# Substitutions in a nanobody against a DUF1573 protein

A threonine, engaged through both its side chain and its backbone, marked the nanobody's site on the DUF1573 domain-containing protein of Bacteroides heparinolyticus. All structures and binding effects described here came from calculation rather than experiment.

Target: VVAIGNPIHNPMVKELYLKIIRGEEVRGEDKTKVVKTKLDIDHTSVSLGSFDWKEEQKATFVLKNIGDKLLVIEGVSTSCGCTTVTYSKEPVQPDKEIVLEVSYKAEHPEHFNKTITVYCNAETSPLVLQINGDAK

Starting nanobody: QVQLQESGGGLVQPGGSLRLSCAASGFTSSIIDMRWYRQAPGEEREFVAFINVGNGNANYADSVKGRFTISRDNGKNTLYLQMNSLKPEDTAVYFCVAIDNDLELSWGQGTQVTVSS

Folding the sequences together gives this model.
């Protein structure tokens, strides 16, 4: 059943792989065990500085899979609707990076500190990231 | 595809200064973020600083804040790192990194910085 090559970009294979790393019903796996890898992130807070509140701002966070299993981002939550997160849904190979792009759009002038919570199959999950700044 | 070429590394005494440059070429209009990382022998790569291309906002690792300044020139897609008050622990290979709007990373080849008496 194991395919030769790289099956990660196939959506159906990707869905099956997610079940494996979550310990869900899969062939030949212990359903009660959760597959974990190791995650490296070198900064968890980004300042957006001061900017015109009417302009959307973006920041990036870089995560690296330093373990020997695929890293899968299971989900991301944000502390407000003013914040959105874009990232590739492809599992991340060992020794590879993934970029999370965070967009912030203020609804009025404010000084802010917003959180992004990343759920993944790493021991550091949930990973809490922050953006802050002064939308004027 | 973005191409990156670093320069400006070298040997300097503690307390000295160096200025690193990184020239970006290729499809540079897609770059949204430019960064410096460093790696000492036997260590993991360490974040140093980044600059947001849109608004010029800079962020620094605690270990370099106040001593290093990241900057970009307008229109030439050249990233700089001004390193002042250098210490032996700053010794590393310094890498330039660009992130494009498809969220792909491009890495330079690295430039060696050595701080030693």

Numbering is sequential along each chain and follows no antibody scheme. The threonine, target T60, lay in a strand and hydrogen-bonded to binder D33 and R35 in CDR1. Each mutant was compared with its parent, the best design up to that point.

## N52D

Binder N52, in CDR2, hydrogen-bonded to the backbone of target K58. With aspartate there, predicted affinity decreased sharply. No reliable pose emerged, possibly because aspartate cannot donate a hydrogen bond as asparagine can.

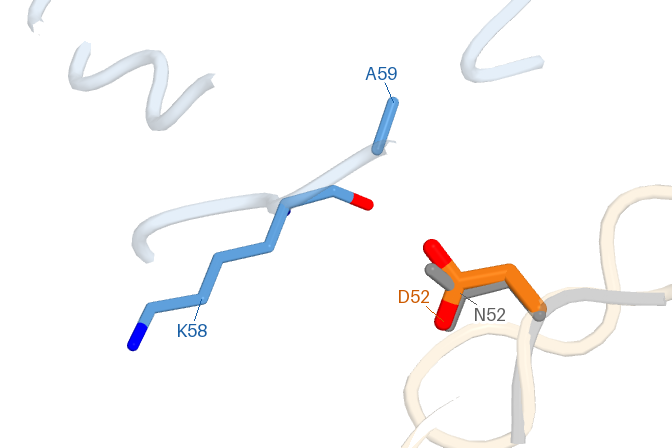
N52D overlaid on the parent's pose near target K58 and A59, with the old side chain gray, the new one orange and target residues blue. The close-ups each come from a single predicted structure, whose polar contacts are dashed; the text goes by what most predictions agree on, which may be fewer bonds.

## N52K

Lysine replaced the same asparagine facing the target K58 backbone. This mutant was much less likely to bind, by the model, and its placement was uncertain. Lysine can donate hydrogen bonds, but its length and charge probably fitted poorly.

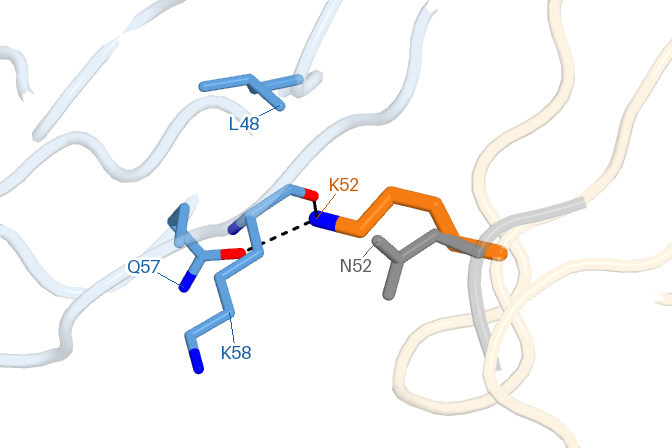
N52K with target L48, Q57 and K58.

## N52I and L103F

Isoleucine replaced N52, the partner of target K58, and phenylalanine replaced CDR3 L103, which rested against target T86, V99 and E101. Predicted binding was greatly reduced. F103 kept those neighbors, but I52 touched target L48 without the backbone bond, and binder L105 lost target V62. The missing bond was a plausible cause, although neither substitution was isolated.

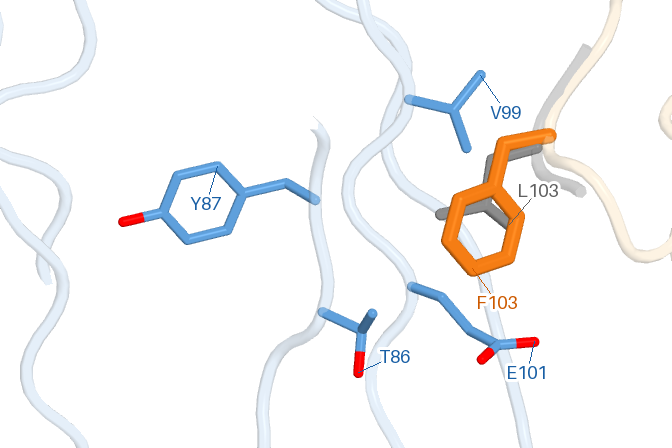
L103F with target T86, Y87, V99 and E101.

## N55T

CDR2 N55, which hydrogen-bonded to target Q57, became threonine. Predicted affinity increased, and this mutant became the parent. T55 bonded to the backbone of target L48 and lay against F51 and Q57, while binder N57 gained a hydrogen bond to target S47. Threonine's hydroxyl and methyl groups apparently suited this partly polar, partly hydrophobic patch.

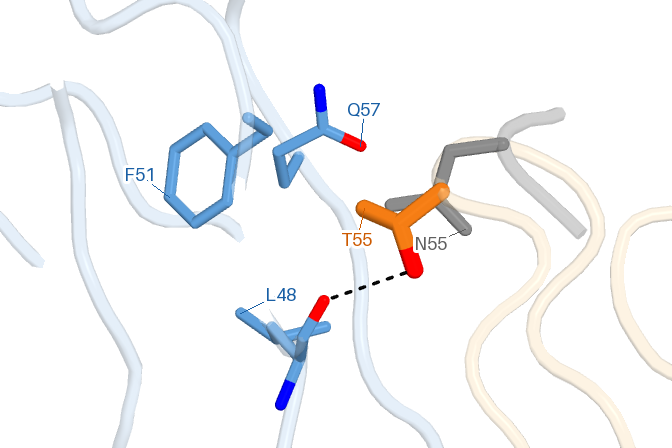
N55T with target L48, F51 and Q57.

## F50Y

Tyrosine added a hydroxyl to CDR2 F50, whose ring contacted target H43 and V46. Predicted binding was reduced, and the parent was kept. Y50 retained only V46; binder R35 lost a hydrogen bond to target H43, and binder N59 its packing against target S47. The hydroxyl may have disturbed its neighbors in this parent.

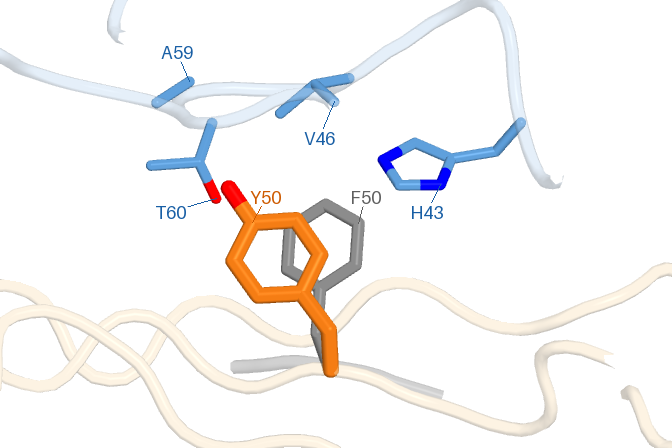
F50Y with target H43, V46, A59 and T60.

## G54N

Asparagine replaced CDR2 G54, which only grazed target Q57. By the model, the mutant was less likely to bind. N54 merely brushed target E56 and Q57, so contacts did not explain the loss; the loop may have relied on glycine's backbone freedom.

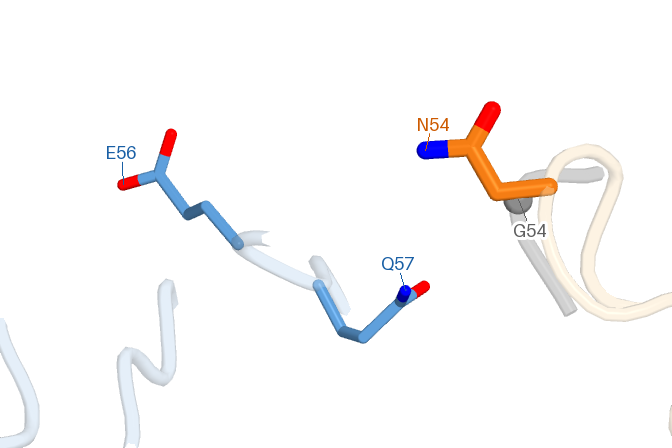
G54N with target E56 and Q57.

## N52R and L105D

Arginine replaced N52 at the target K58 backbone, and aspartate replaced CDR3 L105, which lay against target V99. Predicted affinity decreased steeply, and the model found no dependable pose. Either losing the asparagine's bond or placing a charge beside valine could have been responsible.

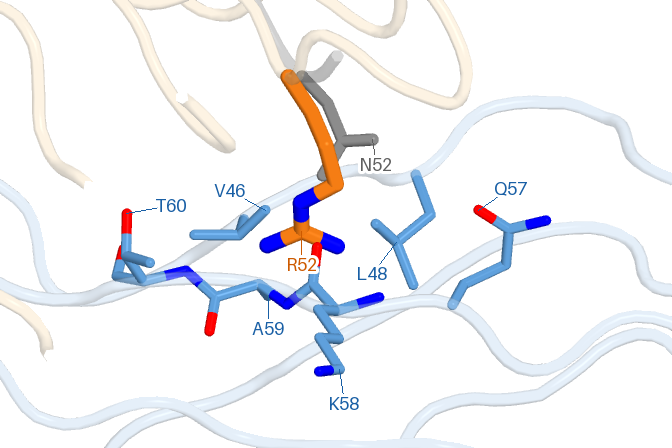
N52R overlaid on the parent's pose, with target V46, L48, Q57, K58, A59 and T60.

## G54D

G54, in glancing contact with target Q57, became aspartate. Predicted binding was strongly reduced. D54 made no lasting contact and the nanobody shifted: binder R35 lost its bond to target H43, F50 its packing there, and T55 its bond to the target L48 backbone. This again suggested that the loop tolerated a side chain poorly here.

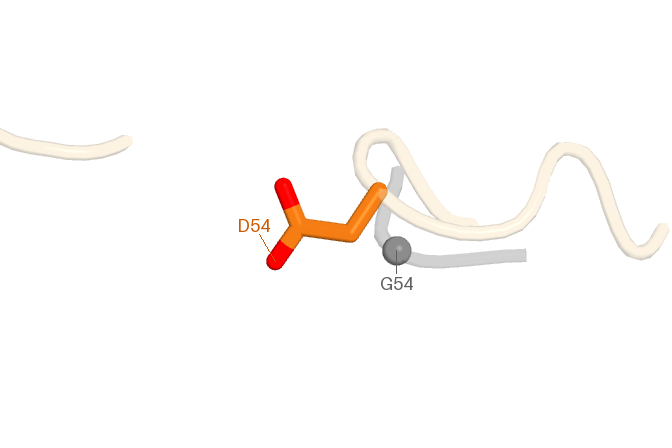
G54D, with the parent overlaid on the mutant's pose and no target residue near enough to draw.

## L105V

Valine shortened binder L105, which contacted target V99. The model rated this mutant far less likely to bind. V105 scarcely reached target E97 and V99, and binder R35 lost its bond to target H43. Leucine's reach probably mattered as well as its hydrophobicity.

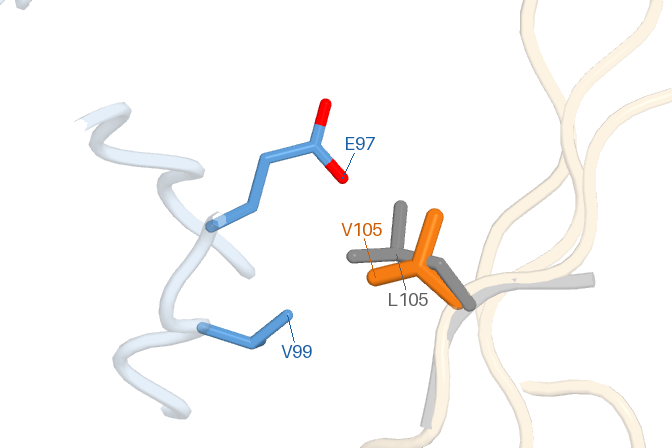
L105V with target E97 and V99.

## D33M

Methionine replaced CDR1 D33, a hydrogen-bond partner of target T60. A large decrease in predicted affinity followed, with no trustworthy pose. The longer, nonpolar side chain presumably could not replace that central polar contact.

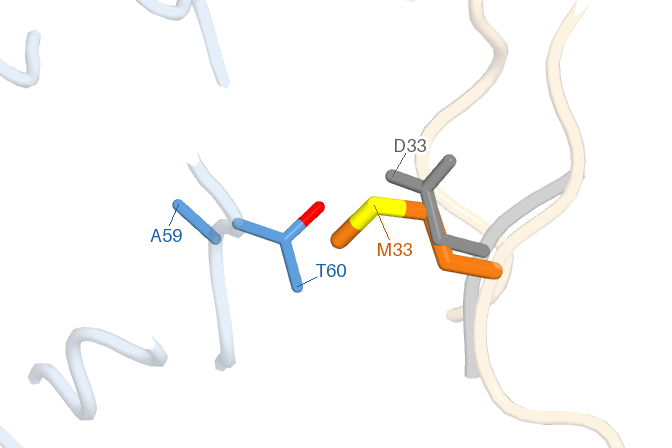
D33M overlaid on the parent's pose, with target A59 and T60.

## L103G

Glycine removed the binder L103 side chain from its place against target T86, V99 and E101. Predicted binding was improved, and the substitution was carried forward with N55T. G103 only skimmed V99 and E101, but binder I32 gained contacts with target K58 and A59, and binder N101 hydrogen-bonded to K58. A less bulky, more flexible CDR3 may have let these residues settle against the strand.

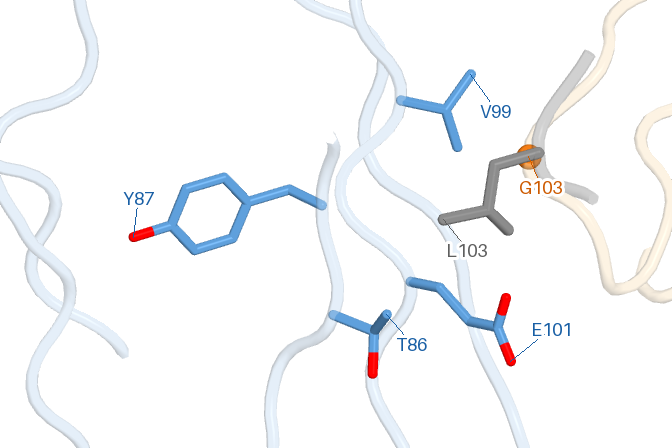
L103G with target T86, Y87, V99 and E101.

## F50Y and I99S

Tyrosine replaced F50, which touched target H43 and V46, and serine replaced CDR3 I99, which touched target T60 and V99. Predicted affinity increased, and both substitutions entered the parent.

Y50 kept both ring contacts, S99 hydrogen-bonded to target T60, and binder D33 gained packing and a backbone bond there. Target D42 lost its salt bridge to binder R35 and its bond to binder Y37. R35 also stopped packing against target H43, and binder E44 approached the like-charged target D40. Closer polar contact around T60 may have outweighed these costs. However, I99S was never tested alone, and F50Y alone only before L103G, so neither could take sole credit.

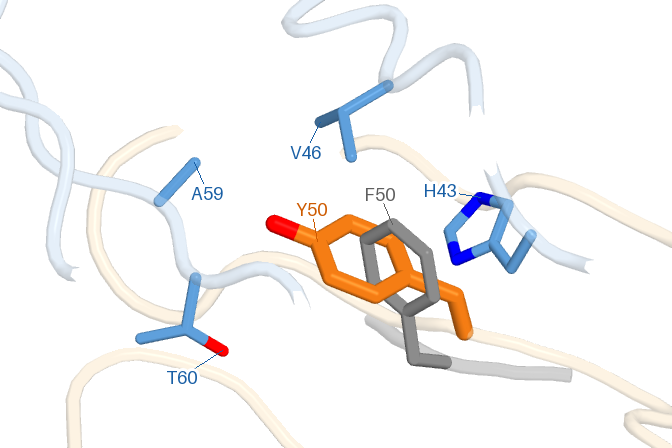
F50Y with target H43, V46, A59 and T60.

## D33E

Glutamate lengthened D33, which lay against target T60 and bonded to its side chain and backbone. Predicted binding was greatly reduced. E33 kept those interactions and reached target A59, but binder I32 lost target A59, T60 and E101. The extra methylene probably displaced the neighboring part of CDR1.

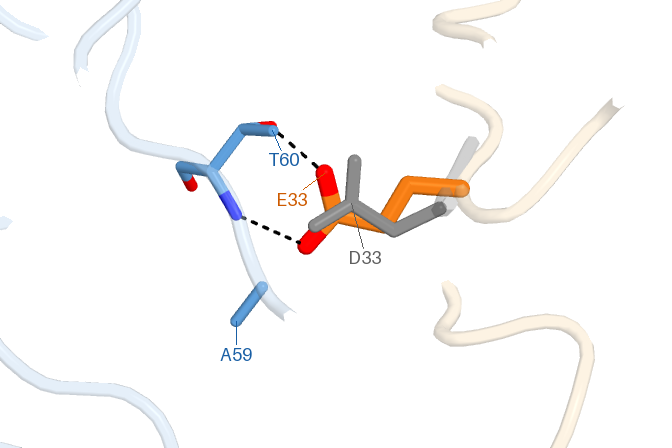
D33E with target A59 and T60.

## Y50D and L105F

Aspartate replaced Y50, which contacted target H43 and V46, and phenylalanine replaced L105, which contacted target V62, E97 and V99. This mutant was much less likely to bind, by the model, and could not be placed reliably. Loss of the ring at position 50, crowding at 105, or both may have contributed.

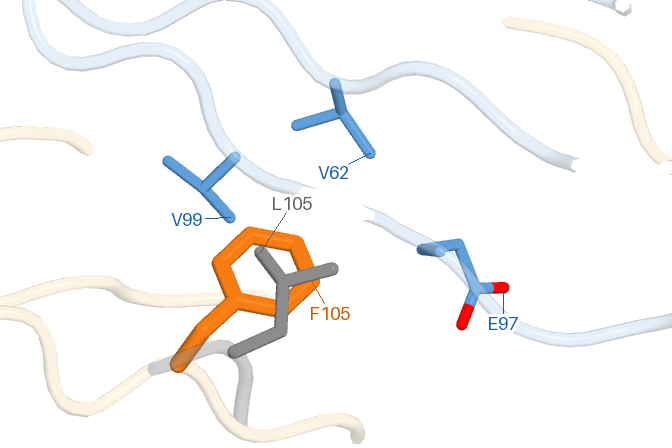
L105F overlaid on the parent's pose, with target V62, E97 and V99.

## D33N

Asparagine removed the charge from D33, which bonded to the side chain and backbone of target T60. Predicted affinity decreased sharply. N33 preserved both bonds and touched target A59, and binder Y37 regained its bond to target D42. However, the binder F47 backbone bond to D42 and binder N52's contact with target L48 disappeared. The contacts did not readily explain so large a loss, which suggested that aspartate's charge mattered.

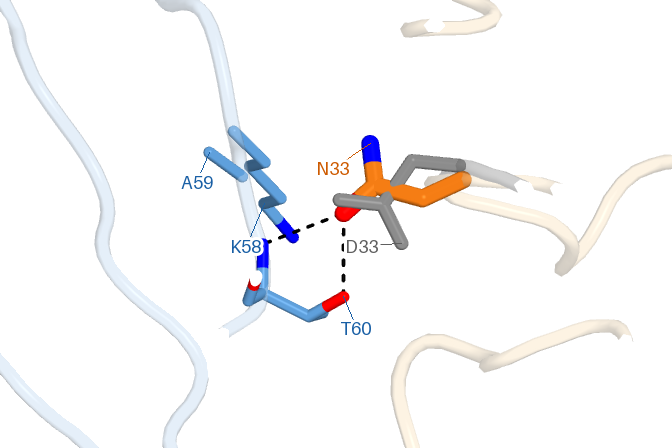
D33N with target K58, A59 and T60.

## F50Y, N55T, I99S and L103G together

The best design carried these four substitutions. Its predicted binding was greatly improved over the start, and its interface was modelled with confidence.

Best design: QVQLQESGGGLVQPGGSLRLSCAASGFTSSIIDMRWYRQAPGEEREFVAYINVGTGNANYADSVKGRFTISRDNGKNTLYLQMNSLKPEDTAVYFCVASDNDGELSWGQGTQVTVSS

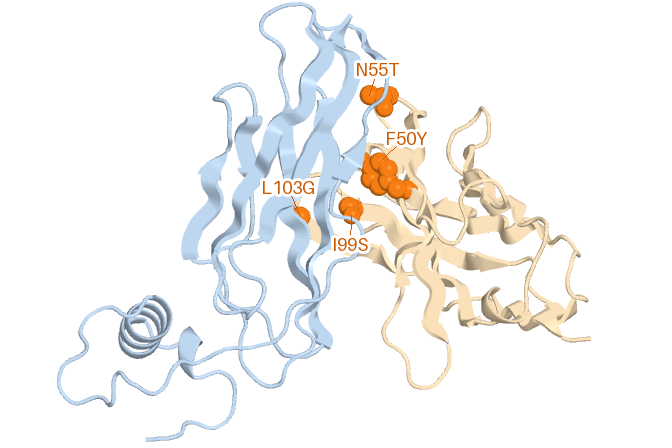
The whole complex, with the target pale blue, the binder pale orange and the substituted side chains as orange spheres.

The predictions favored short polar side chains along the target strand from K58 to T60. Binder D33 and S99 joined the longer R35 in bonding to T60, while N52 bonded to the K58 backbone and I32 packed alongside. Around this core, they favored an aromatic ring at binder position 50 against target H43 and V46, threonine at 55 against target L48 and F51, and leucine at 105 against target V62 and V99. Binder F47, N57, N59 and R45 also made contacts but were not varied.

Glycine was preferred at binder positions 54 and 103, where larger side chains brought no predicted benefit. The changes to avoid, by the model, were adding bulk at those glycines, shortening L105, and replacing N52 or D33, even with close chemical relatives.